User: The target is ubiquitin-related modifier 1 homolog from Apocrita.

Target sequence: MSVATQLAVTVEFGGGAELLFDKKKRYEVKLQGGEKWTLQKLLFWIRDNLLRERRELFLQNDTVRPGILVLINDADWELLKTV

Starting minibinder: PPRLSPEERRRIREGYISGRVRLVIRAAPGWDQSPAERAAAYRRFLADPRNADEPILRRRALRFLAQ

Predicted complex (target, then binder):
């Protein structure tokens, strides 16, 4: 059962990232609303639910591996970098 | 078993090196950053000494804050 407020997210892969996700470039997902989603939580969700290759090809520690550009609503997430 | 062919492994590795591998996220308002939240993030980015050698991103942040 979904919570009354689901968070609809479109996840798109490009520049070769789609190869890690069964060559599918676009996923439409519904996340459980009523809780705070961060980029880190979303990255872990993508790893656990969508990723079809080894984890190190997508994540390093708690963020994307070096060489992956993340854009959120057309914004460059690298300006929000945390360690 | 691994799914990537040797050619596909080379392609994504080259993508990592060139910075072309990307993940694009679009979400409904509510967890998206507002202009105010983004301005705060840009200011925090500029203030962090770990980002001193990021001239392209620093110019982007300054341009956003100037508008």

Advisor: All structures here are computed, and each effect comes from comparing modelled interfaces rather than from measurement.

User: What does Y16F/A27G do to the binder?

Advisor: It is predicted to weaken binding. Binder Y16 hydrogen-bonds to the backbone of target L57 and rests against target R65, G67 and I68. Phenylalanine lacks the hydroxyl for that bond, a plausible cost, but the mutant has no reliable pose and A27G may contribute.

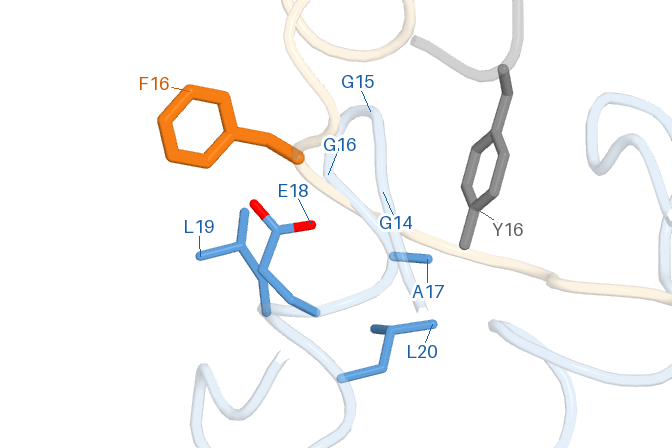
Y16F on the earlier pose near target G14 to L20, with the old side chain gray, the new orange and the target blue. The close-ups each come from a single predicted structure, whose polar contacts are dashed; the text goes by what most predictions agree on, which may be fewer bonds.

User: What about G15A/R22N/L23V?

Advisor: Affinity is expected to stay about level, so the start remains the running best. Binder positions 22 and 23 keep their backbone bonds to target G14, L69 and L71. V23 still touches target F13 and F58 but loses I46 and V70, so a shorter hydrophobic side chain seems tolerable here.

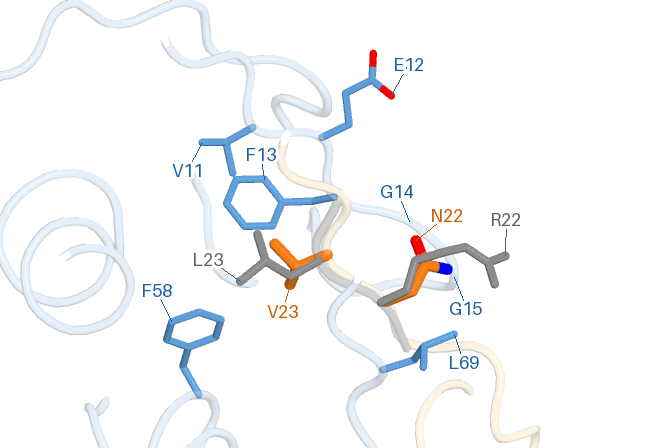
L23V and R22N with target F13, G14, F58 and L69.

User: And L23G/A41V?

Advisor: This is predicted to impair binding severely, and no dependable pose emerges. Glycine removes the side chain that fills the hydrophobic patch of target F13, I46, F58 and V70, and it favors strands poorly. That probably matters, though A41V also alters a contact with target L80.

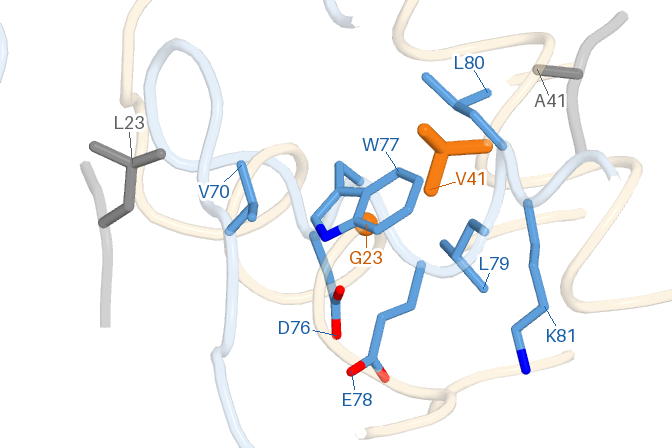
L23G and A41V on the earlier pose, with target V70 and D76 to K81.

User: How does V21A/W31F fare?

Advisor: It is expected to enhance affinity and becomes the running best. Binder W31 touched target L7 and L42, whereas F31 nestles among W37, L39, L42 and I72, suggesting that the smaller ring fits this hydrophobic pocket better. Binder A21 loses target A17 but keeps I68 and the backbone bond to L69. Neither swap is tested alone.

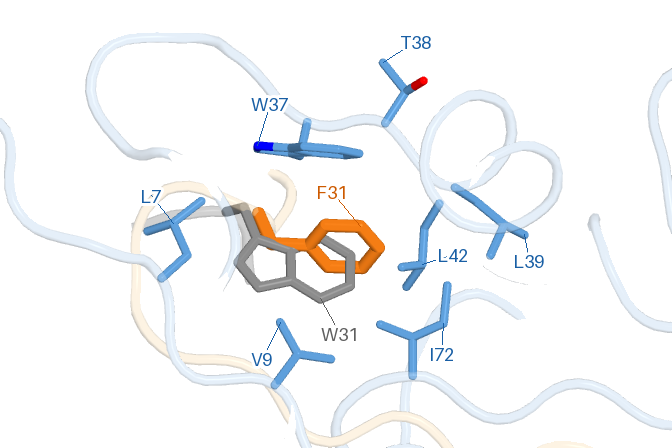
W31F with target L7, W37, L39, L42 and I72.

User: From there, what does A21V/L23V/A28G do?

Advisor: The combination is expected to hurt, and the binder docks differently. Its positions 21 and 23 leave target L69 and L71 to pair with A8, T10 and E12, while binder G28 bonds to target G67. Both valines were tolerated earlier, so neither is clearly responsible.

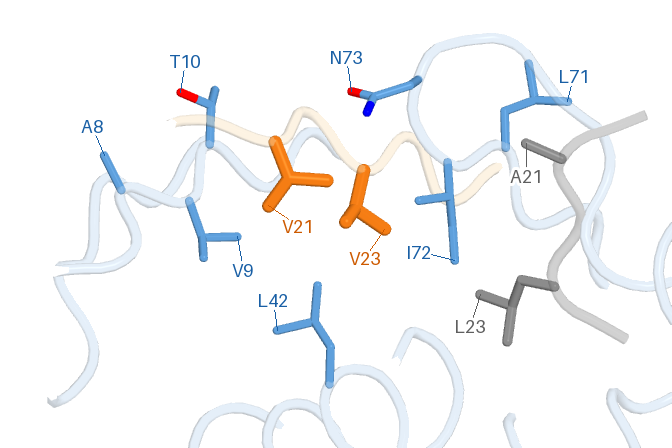
L23V and A21V near target A8, V9, T10 and I72, with the old binder laid onto the new pose.

User: What happens with Y16F/R22K/F31L?

Advisor: Predicted binding weakens, with no trustworthy pose to inspect. Binder position 16 again loses its hydroxyl, and leucine at 31 may fill the pocket by target W37 less well. R22K comes along too, so the cause is unresolved.

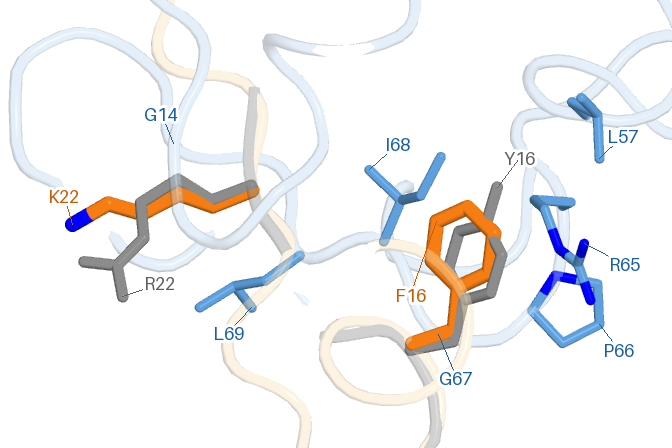
R22K and Y16F with target G14, L57, R65, G67 and L69.

User: And L23S/F45Y/R60E?

Advisor: A large drop in affinity is expected, and the pose is uncertain. Small, polar serine is a likely poor match for the patch around target F13 and F58. The other swaps add a hydroxyl to the binder ring touching target W77 and L80, and reverse a charge that has no consistent partner.

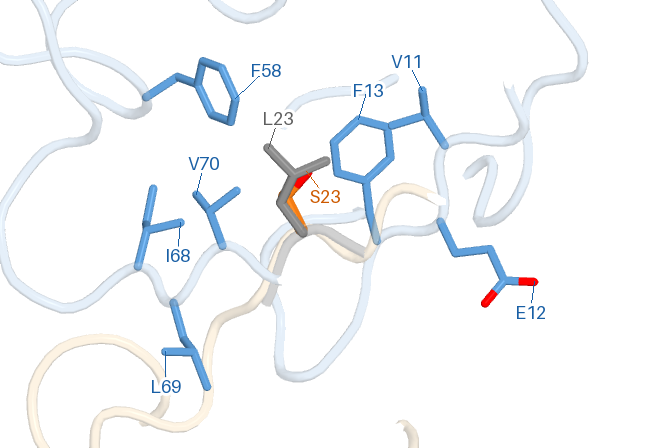
L23S with target F13, F58, L69 and V70.

User: What about P2L/R50K/E54V?

Advisor: Predicted binding is essentially unchanged, and the running best stays. All three sit in binder loops that graze the target at most. A salt bridge from binder R60 to target D76 appears without evident benefit.

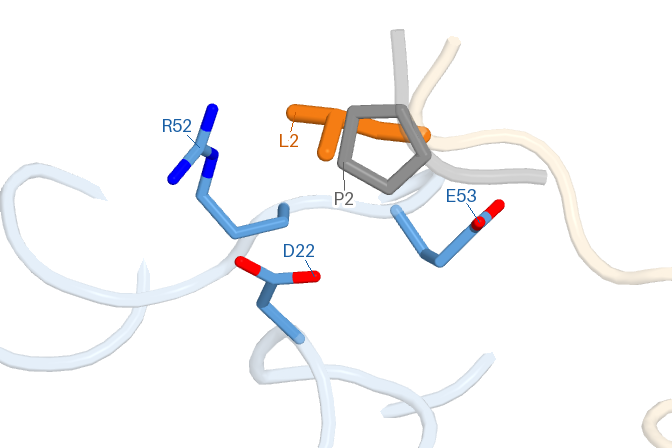
P2L with target D22, R52 and E53.

User: How does D32H/F45S/L57V do?

Advisor: It is predicted to impair binding. Binder D32 hydrogen-bonded to target N73, while binder F45 and L57 covered target L80. Shrinking both hydrophobic side chains could uncover that surface, but without a credible pose this remains a guess.

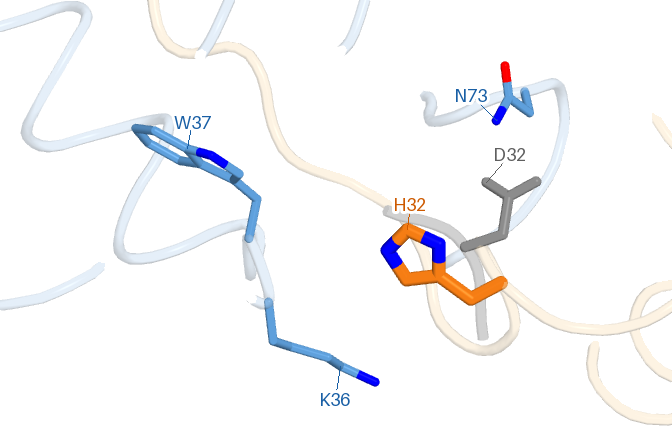
D32H on the earlier pose, with target K36, W37 and N73.

User: And R11E/A41E?

Advisor: These are expected to make little difference and are not kept. Binder position 11 trades its salt bridge with target E18 for a like-charge neighbor, yet still leans on target L19. The bridge therefore seems dispensable. Binder E41 makes no lasting contact.

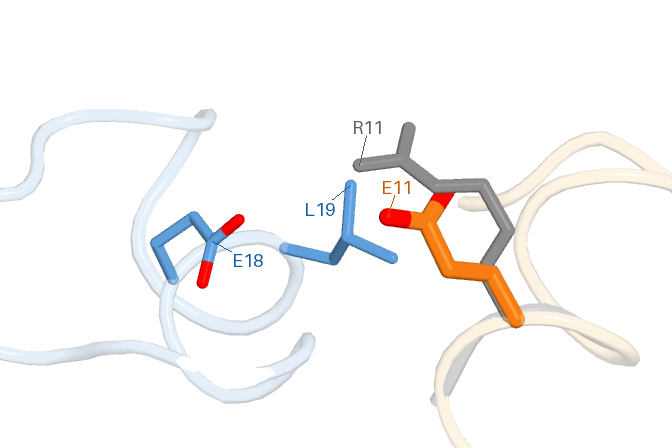
R11E with target E18 and L19.

User: What does Y16W/A27L do?

Advisor: It is expected to reduce affinity, and the model finds no convincing pose. Tryptophan may not reproduce tyrosine's bond to the target L57 backbone. Leucine could also crowd the spot where binder A27 meets target V9 and N73.

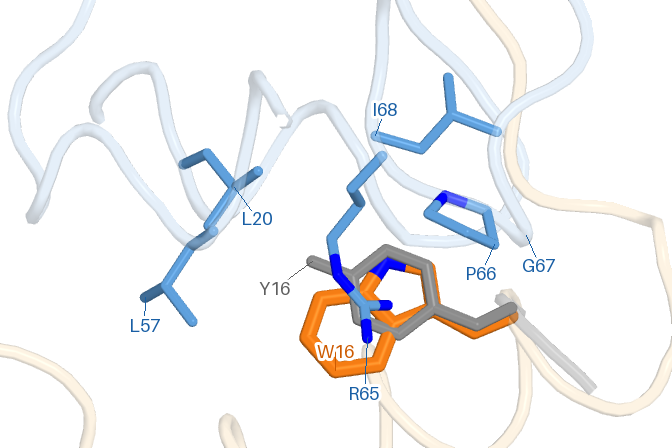
Y16W with target L20, L57, R65, G67 and I68.

User: What about L23S/D48S?

Advisor: Binding is predicted to weaken sharply, again without a reliable pose. Binder D48 has no regular target contact, so the likelier cause is losing leucine from the patch around target F13 and F58. This agrees with the earlier glycine and serine mutants.

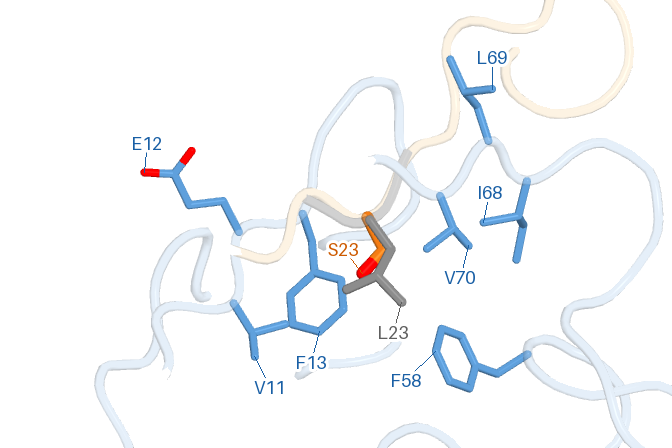
L23S with target V11, F13, F58 and V70.

User: And R22N/V24I/A27G?

Advisor: This mutant is predicted to improve binding and becomes the running best. Binder N22 adds a hydrogen bond to the target G14 backbone, and I24 keeps valine's contacts with target E12 and L71. G27 gives up target V9, while binder A28 gains a bond to target N73 and binder P29 reaches target L7. Glycine may let the loop settle closer, though R22N and A27G each appeared earlier in mutants that brought no gain.

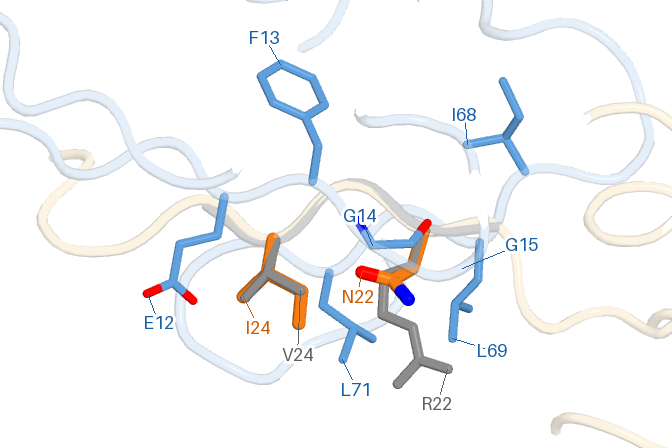
R22N and V24I with target E12, G14, L69 and L71.

User: How does R20S/Q33L compare?

Advisor: It is expected to help, and both swaps carry forward. Binder Q33 only brushed target A75 and L80, whereas L33 lies against target W77, a natural partner for leucine. Binder position 20 skims target G14 and G15 before and after, so the new hydrophobic contact is the likelier explanation.

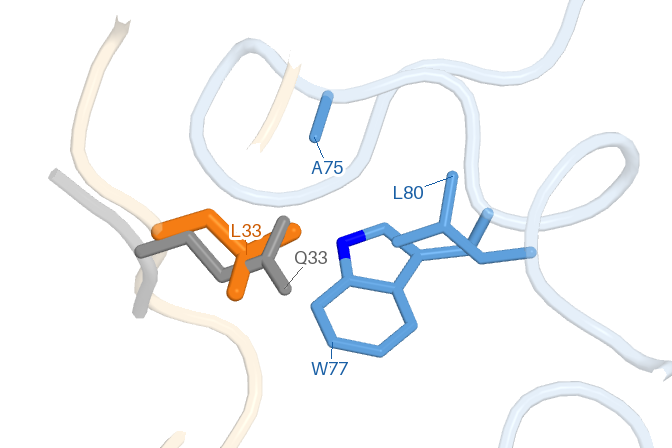
Q33L with target A75, W77 and L80.

User: What happens with L4F/D32E?

Advisor: Expected affinity falls. Binder F4 adds target L20 to its contacts, but the longer E32 loses the hydrogen bond to target N73. Binder I12 and Y16 also slip off target G16 and G67, so the bulkier ring may displace the first helix.

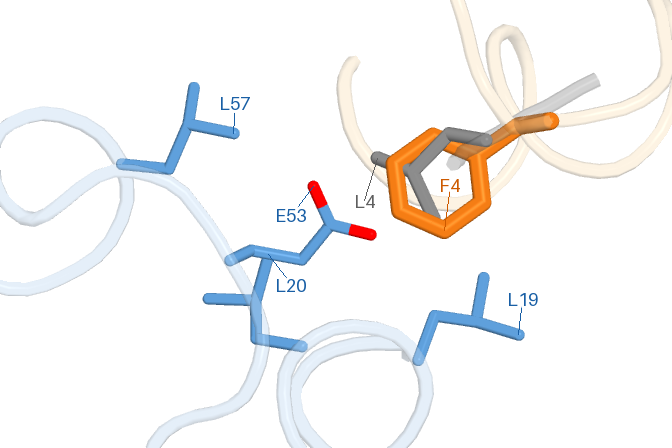
L4F with target L19, L20, E53 and L57.

User: And R3P/D32E/F45R?

Advisor: Together they are predicted to impair binding greatly. Binder P3 loses arginine's bond to the target R52 backbone, and E32 again misses the bond to target N73. Binder R45 forms a salt bridge with target D76 but puts a charge beside target L79, where phenylalanine probably fits better.

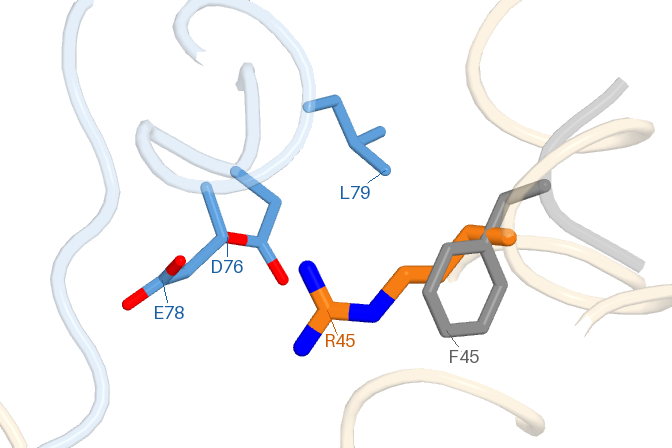
F45R with target D76, E78 and L79, the old binder laid onto the new pose.

User: What about L4F/F45R?

Advisor: This is expected to hurt badly. Binder F4 gains target L20 and L57, while R45 leaves target L79 for a salt bridge with E78. Binder F31 loses target W77, and binder Y42 loses target L80 and its bond to D76. Both F45R mutants fare very poorly, suggesting that a salt bridge cannot replace the hydrophobic ring, although the swap is never isolated.

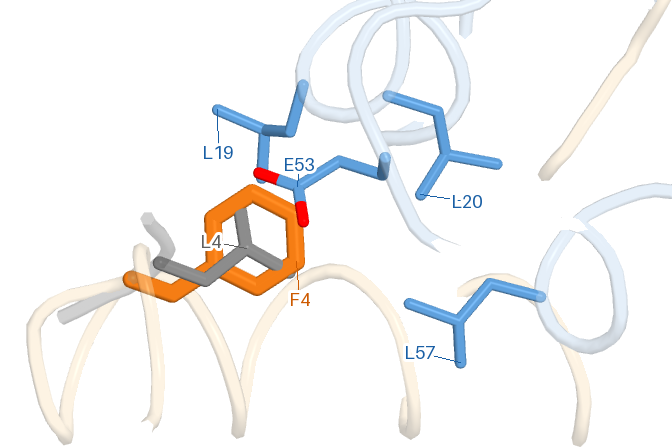
L4F with target L19, L20, E53 and L57.

User: Which design comes out best, and what does this target want?

Advisor: The best carries R20S/V21A/R22N/V24I/A27G/W31F/Q33L. It has a confidently modelled interface and is predicted to bind far more strongly than the start.

Final sequence: PPRLSPEERRRIREGYISGSANLIIRGAPGFDLSPAERAAAYRRFLADPRNADEPILRRRALRFLAQ

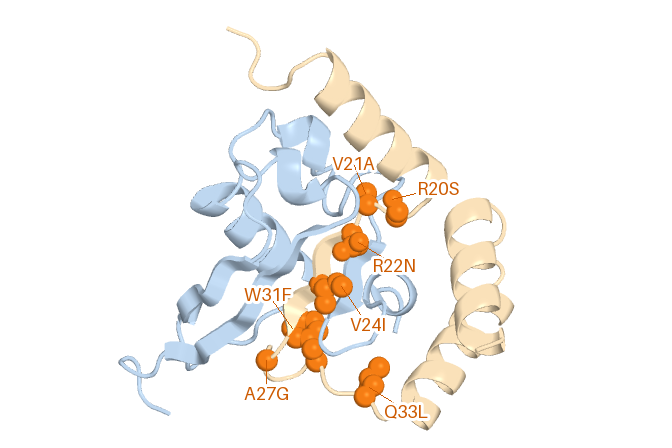
The whole final complex, with the target pale blue, the binder pale orange and side chains that differ from the start as orange spheres.

The predictions favor a binder strand whose backbone pairs with target T10, E12 and G14 on one side and L69, L71 and N73 on the other. Binder position 23 needs a hydrophobic side chain, preferably leucine, against target F13 and F58. The favored binder loop has glycine at 27, phenylalanine at 31 by target L39, L42 and I72, aspartate at 32 for target N73, and leucine at 33 on target W77. Binder Y16, bonded to the target L57 backbone, and binder F45, on target L79, appear worth keeping.

The predictions argue most against glycine or serine at binder position 23 and arginine at 45, and more tentatively against phenylalanine at 4 or glutamate at 32. Since every mutant combines swaps, these preferences are inferences, but hydrophobic fit and hydrogen bonds seem to count for more than salt bridges.